Client: The target is the molybdenum cofactor biosynthesis protein MoaB from a Candidatus Bathyarchaeota archaeon, a protein involved in making the molybdenum cofactor. The chain may be only one domain of it. The binder is a 67-residue minibinder. Here are the starting sequences.
Target sequence: MSHKCHEEEAKASIGVVRFSIYVVSTSRYEAIRKGENVEDVSGELATQIIKSAGFEVVSKEIIPDSREAIIQALKKASTAGADIILFIGGTGITWDDVTVETLELMFDKRIEGFGELFRFLSYQEIGPAAMISRATAGTYKHSAVFAIPGSPSAVELALKKLITPEAKHIVYLSRRSAPHTP
Starting binder sequence: YYPPAIAATFLRAAQRRLRRLRDQISDADERELRAAFRALERDIRRGRVPRRVYRRAVRLYDRILGD
What does the site look like?

Consultant: It is mostly helical and chemically mixed. The target offers a greasy strip at Val41, Leu45, Ile49 and Pro152, acids at Glu39, Glu44, Glu125 and Glu156, bases at Arg28 and Lys160, and small polar groups at Gln48, Ser52, Ser151 and Ser153. In the model, the binder's helix 1 lays Phe10 and Ala13 on Val41, while its Arg16 and Arg20 pair with Glu44 and Glu39. Helix 3 adds Tyr61 against Val41 and Pro152, and Arg55 and Arg59 near Glu125. All structures and rankings here are computed, not measured, and may be mistaken.

Client: The first round is p.Ala13Thr + p.Arg20Tyr, both on helix 1. How does it compare with the starting design?

Consultant: It is disfavored by the calculation, so the start remains the incumbent. Before the swaps, Ala13 rests on the target's Val41, and Arg20 bridges to Glu39 and bonds to the backbone of Asn37. The new complex has no placement reliable enough to compare contacts. Tyrosine does lack the positive charge that pairs with Glu39, which may contribute, but the two swaps can't be separated.

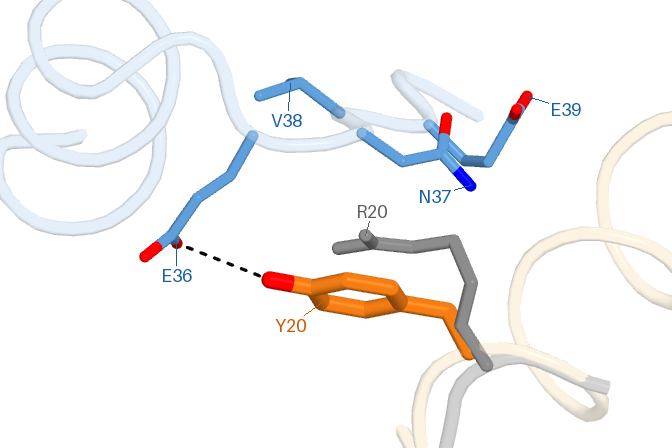
Close-up of p.Arg20Tyr near target residues Glu36, Asn37, Val38 and Glu39, with the old side chain in gray, the new one in orange and the target's residues in blue. Only one of the repeated predictions is pictured each time, with dashes for its possible hydrogen bonds; the discussion ignores those that don't recur across predictions.

Client: Next is p.Tyr61Phe + p.Asp67Arg, one swap on helix 3 and one in the loop at the end of the chain.

Consultant: This pair is expected to hurt, and the incumbent stays. Tyr61 packs against the target's Val41 and Pro152, and Asp67 forms a salt bridge with Arg28. Again the model gives no dependable new pose. An arginine at 67 would put positive charge opposite positive charge, a likely problem, though the share owed to the phenylalanine is unknown.

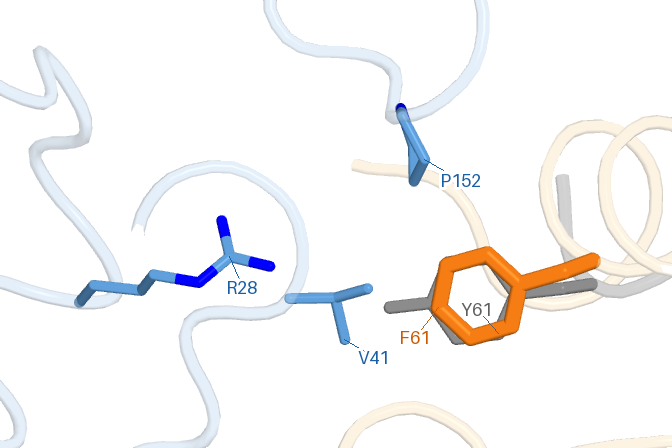
Close-up of p.Tyr61Phe near target residues Arg28, Val41 and Pro152.

Client: What about p.Phe37Tyr + p.Asp62Gly? Residue 37 is on helix 2 and residue 62 on helix 3.

Consultant: The modelled interface deteriorates, so nothing is carried forward. Phe37 has no lasting contact with the target, and Asp62 only grazes Ser151, Pro152 and Ser153. Glycine has no side chain to offer those residues, which could matter. With no trustworthy pose for the new version, the contacts leave the result unexplained.

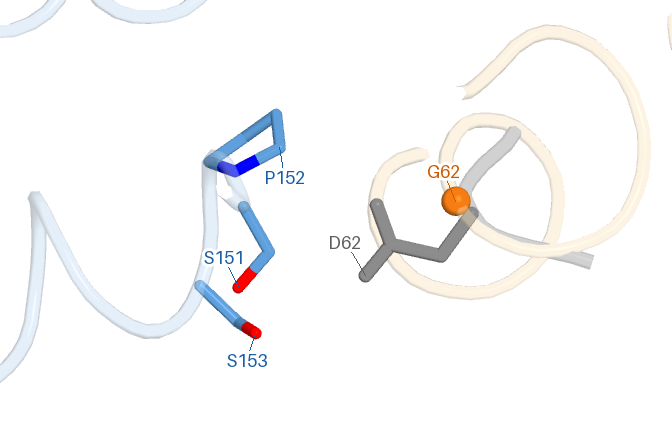
Close-up of p.Asp62Gly near target residues Ser151, Pro152 and Ser153.

Client: Then p.Arg55Ile + p.Asp67Glu, on helix 3 and in the end loop.

Consultant: Predicted binding hardly moves, and the incumbent is kept. Ile55 loses Arg55's salt bridge with the target's Glu125 and finds no steady partner. Glu67 keeps the bridge to Arg28, as expected when one acid replaces another. Elsewhere, Asp62 gains a hydrogen bond to the backbone of Ser153, while Arg16 no longer packs on Glu39. The small gains and losses may roughly cancel.

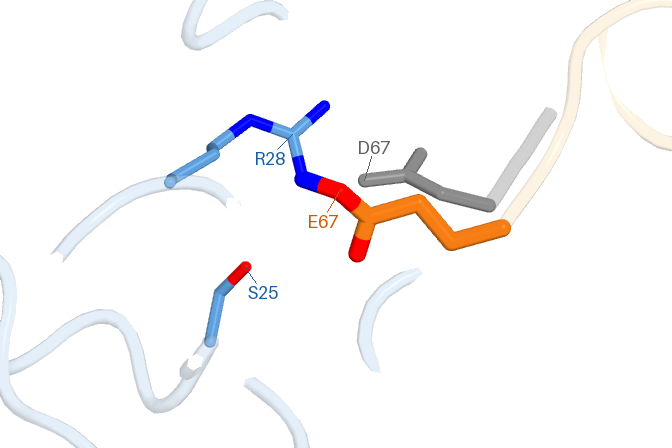
Close-up of p.Asp67Glu near target residues Ser25 and Arg28.

Client: The following round is p.Arg17Lys + p.Asp62Glu, on helices 1 and 3.

Consultant: It is predicted to strengthen binding by a large margin, and becomes the new incumbent. Glu62 now packs on the target's Ser151 and Pro152 and hydrogen-bonds to Ser153, backbone included, where Asp62 merely grazed them. Its longer side chain probably helps it reach. Lys17 still packs on Glu39, and the clash of like charges between Arg17 and Arg28 is no longer seen. The richer contacts are at 62, but no round tests either swap alone.

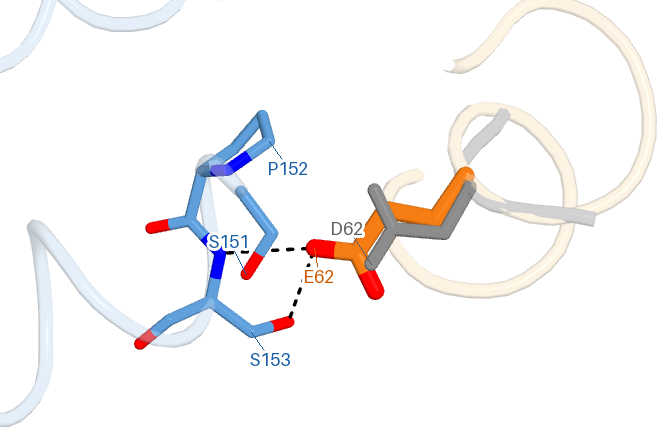
Close-up of p.Asp62Glu near target residues Ser151, Pro152 and Ser153.

Client: With Lys17 and Glu62 in place, how does p.Arg59Ile + p.Glu62Gln do? Both are on helix 3.

Consultant: It is computed to be unfavorable, so the incumbent stands. Gln62 keeps every listed contact of Glu62, to Ser151, Pro152 and Ser153. In this incumbent Arg59 has no steady target contact, and neither does Ile59. The contacts therefore don't account for the drop. Both swaps remove a charge, which may be part of it.

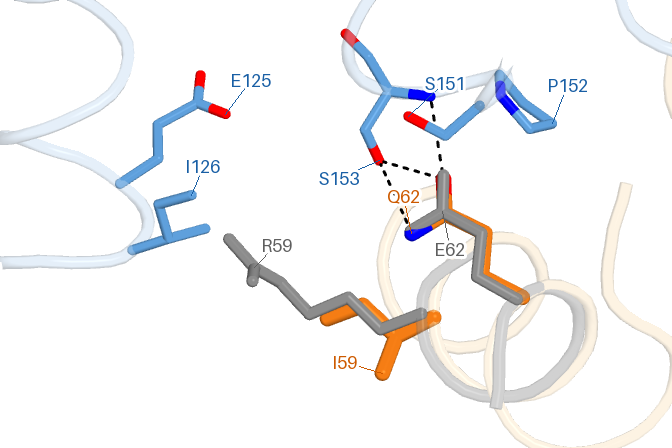
Close-up of p.Arg59Ile + p.Glu62Gln near target residues Glu125, Ile126, Ser151, Pro152 and Ser153.

Client: And p.Arg20Asn + p.Arg55Thr, on helices 1 and 3?

Consultant: That is predicted to weaken binding, and neither swap is kept. Arg20 packs on and bridges to the target's Glu39. Asn20 manages a hydrogen bond to it, while the binder's Arg16 swings its own salt bridge onto Glu39. Thr55 loses the bridge to Glu125. Asparagine carries no charge to match the glutamate, a plausible cost, but the pair leaves the blame shared.

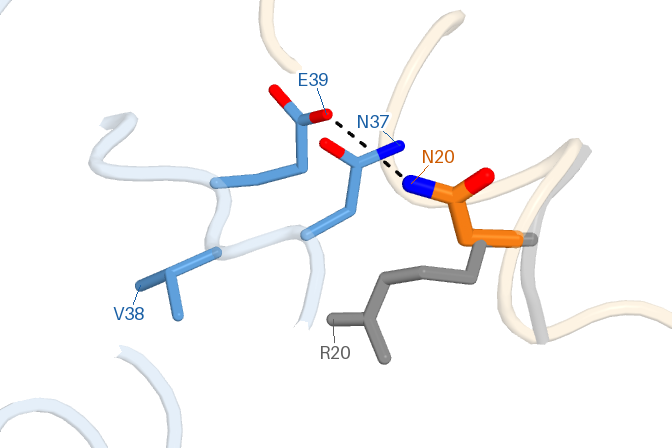
Close-up of p.Arg20Asn near target residues Asn37, Val38 and Glu39.

Client: Now a single swap, p.Pro3Asp, in the loop ahead of helix 1.

Consultant: It is expected to help, and Asp3 joins the incumbent. Because it is tested alone, the gain belongs to this swap. The contacts are thin on both sides of the change: Pro3 brushes the target's Lys160, and Asp3 brushes Ser52. A polar side chain may suit the serine better, but so slight a touch explains little.

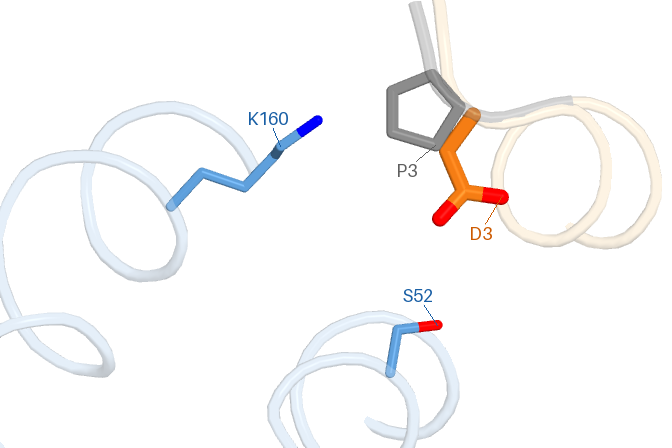
Close-up of p.Pro3Asp near target residues Ser52 and Lys160.

Client: Next comes p.Tyr2Pro + p.Glu62Ala, in the first loop and on helix 3.

Consultant: The calculation disfavors it heavily, and the incumbent is unchanged. Tyr2 packs on and hydrogen-bonds to the target's Glu156, and Pro2 has no steady contact. Ala62 also loses everything Glu62 had at Ser151, Pro152 and Ser153. Neither new side chain can replace the lost polar contacts, a likely reason for the fall, though the damage can't be divided between them.

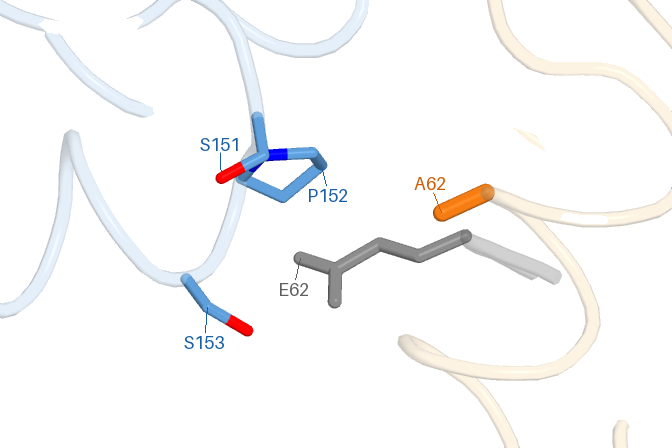
Close-up of p.Glu62Ala near target residues Ser151, Pro152 and Ser153.

Client: How about p.Asp3Pro + p.Tyr61Phe? The first undoes an accepted swap, and the second returns in a new pairing.

Consultant: The modelled interface gets worse, so Asp3 and Tyr61 stay. Pro3 goes back to brushing the target's Lys160 instead of Ser52. Phe61 keeps Tyr61's packing on Val41 and Pro152, as its aromatic ring would allow. Since proline at 3 already ranked below aspartate, the reversal probably explains at least part of the loss. The effect of the phenylalanine remains open.

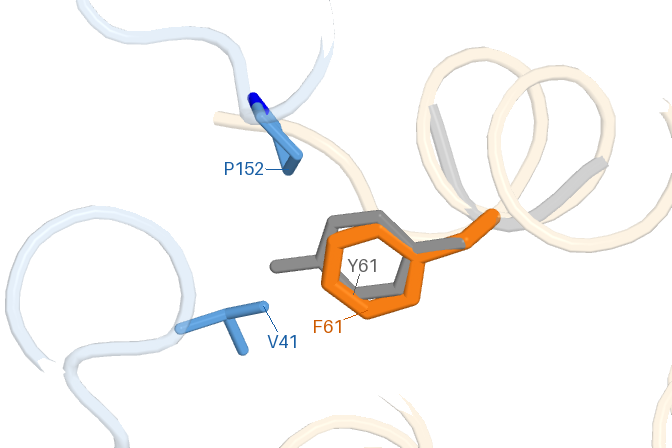
Close-up of p.Tyr61Phe near target residues Val41 and Pro152.

Client: Then p.Arg16Gln + p.Arg59Lys, on helices 1 and 3.

Consultant: The computed change is negligible, and the incumbent is retained. Arg16 gives up its salt bridge with the target's Glu44, and Gln16 packs on Glu39 instead. In this incumbent Arg59 bridges to Glu125, whereas Lys59 only skims Ile126 and Ser153. The binder's Ile6 also gains packing on Ser52. Two lost bridges with no clear penalty suggest that these charge pairs add little here, or that the other shifts compensate.

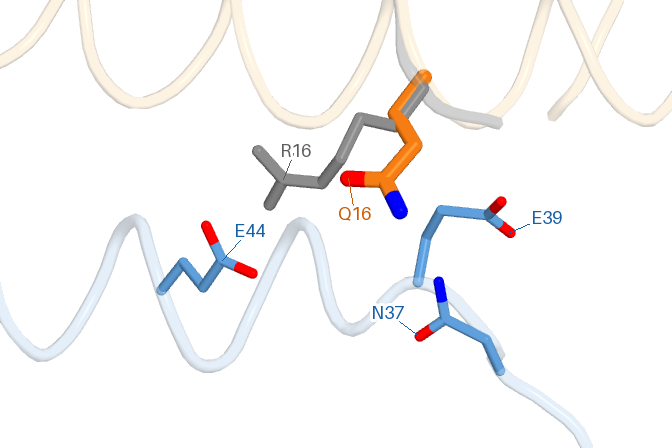
Close-up of p.Arg16Gln near target residues Asn37, Glu39 and Glu44.

Client: What happens with p.Tyr1His + p.Tyr2Glu, at the very start of the chain?

Consultant: The pair is favored by the calculation and is carried forward. Tyr2 leaves its packing and hydrogen bond at the target's Glu156. Glu2 forms a salt bridge with Lys160 instead, despite sitting near the like-charged Glu156. Asp3 gains a hydrogen bond to Ser52, while Phe10 loses its packing on Pro152. Pairing an acid with the lysine is a reasonable explanation. Residue 1 touches nothing steadily before or after, but its share is untested.

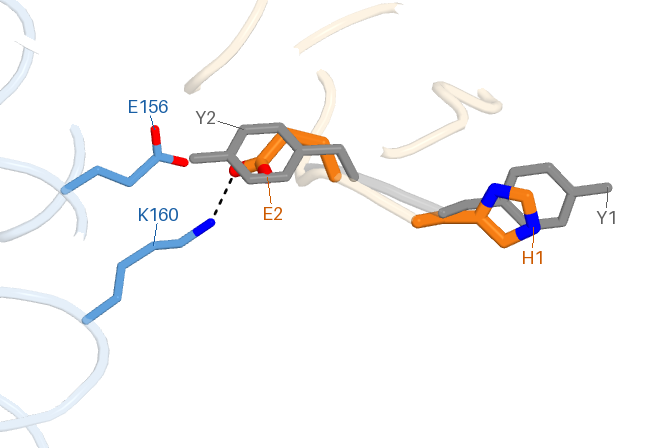
Close-up of p.Tyr1His + p.Tyr2Glu near target residues Glu156 and Lys160.

Client: Another single swap: p.Arg55Asp on helix 3.

Consultant: It makes little predicted difference, and Arg55 stays in the incumbent. The arginine's salt bridge with the target's Glu125 disappears, and Asp55 has no steady contact. One might expect an acid near Glu125 to be costly, yet the ranking barely responds. That bridge seems to contribute little to the computed result.

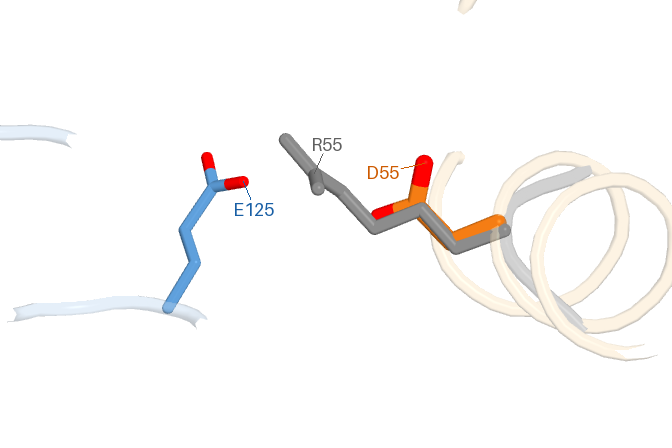
Close-up of p.Arg55Asp near target residue Glu125.

Client: And p.Ala14Ile + p.Glu62Ser, on helices 1 and 3?

Consultant: Predicted binding weakens severely, so both are dropped. Ile14 packs on the target's Val41, which Ala14 only skirts, and Ile6 and Phe10 gain packing on Gln48 and Pro152. Ser62, however, loses Glu62's contacts with Pro152 and Ser153. The shorter side chain probably can't reach them. The added greasy contact doesn't rescue the pair, and isoleucine could also be doing harm.

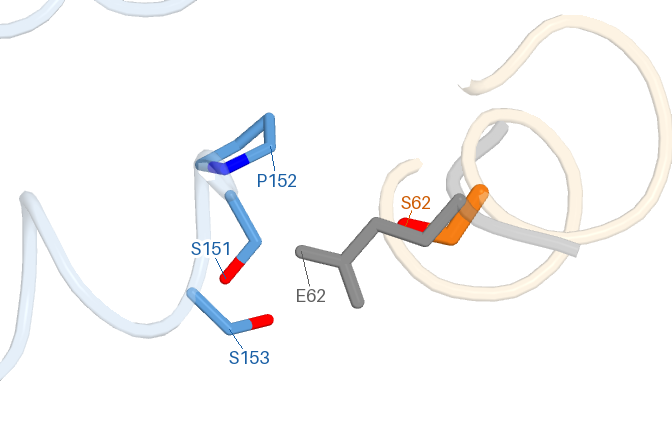
Close-up of p.Glu62Ser near target residues Ser151, Pro152 and Ser153.

Client: Next, p.Tyr54Met on its own, also on helix 3.

Consultant: The calculation sees almost no change, and the incumbent keeps its tyrosine. Tyr54 packs on and hydrogen-bonds to the target's Glu156, while Met54 has only light contact with Leu45 and Glu156. Methionine can't make the tyrosine's side-chain hydrogen bond. Ile6 gains packing on Gln48 and Lys160, and Phe10 on Pro152, which may make up for it.

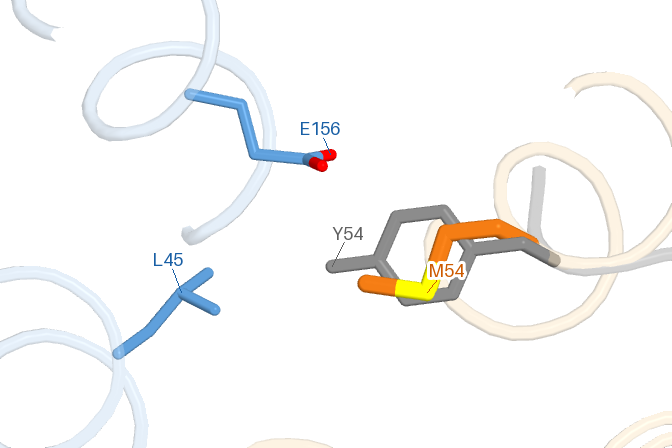
Close-up of p.Tyr54Met near target residues Leu45 and Glu156.

Client: What of p.Ala5Tyr + p.Glu62Gln, on helices 1 and 3?

Consultant: It is computed to be strongly unfavorable, and the incumbent holds. Tyr5 makes the same faint contact with the target's Gln48 as Ala5, and Gln62 keeps Glu62's contacts with Pro152 and Ser153. The listed contacts offer no explanation. Tyrosine is much bulkier than alanine, and glutamine lacks glutamate's charge, so either could be involved.

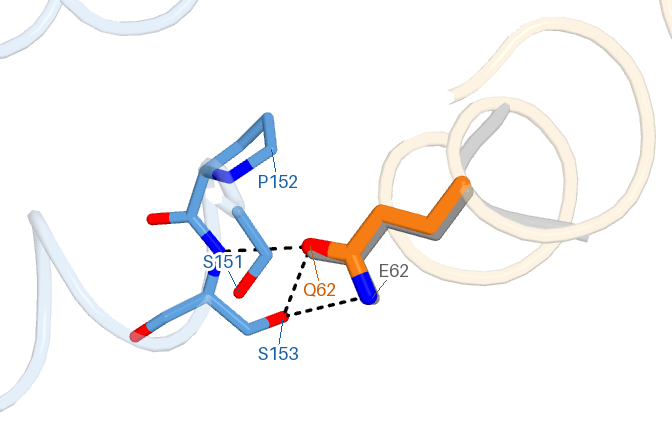
Close-up of p.Glu62Gln near target residues Ser151, Pro152 and Ser153.

Client: And p.Ala5Val + p.Thr9Lys, both on helix 1?

Consultant: This round is also predicted to hurt badly, and neither swap is adopted. Val5 packs on the target's Gln48, more than Ala5 does. Lys9 keeps Thr9's packing on Glu44 and Gln48 but loses its hydrogen bond to Gln48, and Asp3 loses its bond to Ser52. Those lost polar contacts may outweigh the extra packing, though the swaps aren't separated.

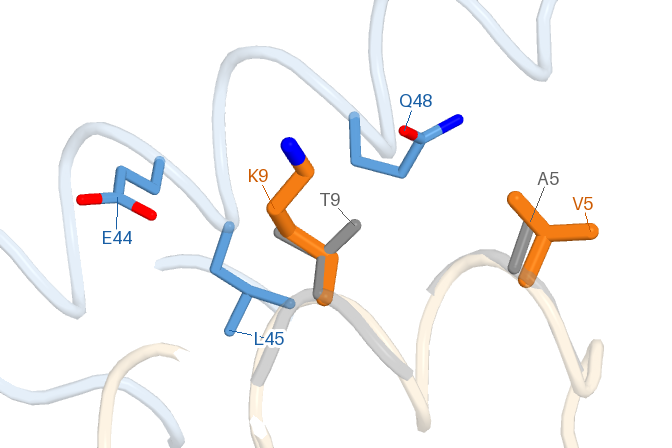
Close-up of p.Ala5Val + p.Thr9Lys near target residues Glu44, Leu45 and Gln48.

Client: That completes the series. Which design comes out on top?

Consultant: The incumbent from the p.Tyr1His + p.Tyr2Glu round, which also carries p.Pro3Asp, p.Arg17Lys and p.Asp62Glu. It is predicted to be far better than the start, with a confidently modelled interface.
Final binder sequence: HEDPAIAATFLRAAQRKLRRLRDQISDADERELRAAFRALERDIRRGRVPRRVYRRAVRLYERILGD

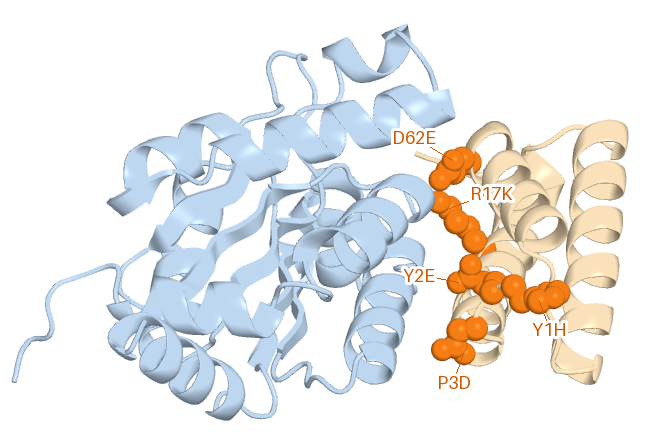
The whole final complex, with the target in pale blue, the binder in pale orange and the side chains that differ from the start as orange spheres.

Client: So what does this target want from a binder?

Consultant: The predictions favor a long acid at binder position 62, facing the target's Ser151, Pro152 and Ser153. Glycine, alanine, serine and glutamine there all appear in losing pairs, so the pattern is consistent, though never isolated. Glutamine keeps the contacts and still loses, so contacts alone are not the whole story.

In the first loop, aspartate at 3 is favored over proline by a direct test. Glutamate at 2 suits Lys160, with the caveat that it arrives alongside His1. At the far end, an acid at 67 matches Arg28, and arginine there is best avoided.

On helix 1, the model sets Phe10 and Ala13 against Val41, and small Thr9 beside Glu44 and Gln48. Arginine at 20 fits Glu39, since tyrosine and asparagine both sit in losing pairs. Larger side chains at 5 and 14 also appear only in losing pairs, even where they add packing, so they call for caution. Tyr61 is worth keeping against Val41 and Pro152, because phenylalanine has yet to appear in a pair that holds level.

Some positions look forgiving. Position 55 accepts aspartate, and 54 accepts methionine, with little predicted change; glutamine at 16 and lysine at 59 are tolerated together. The broad lesson is to put acids near Lys160, Arg28 and the Ser151 to Ser153 stretch, keep a base by Glu39, and not count on every salt bridge or extra greasy contact to pay off.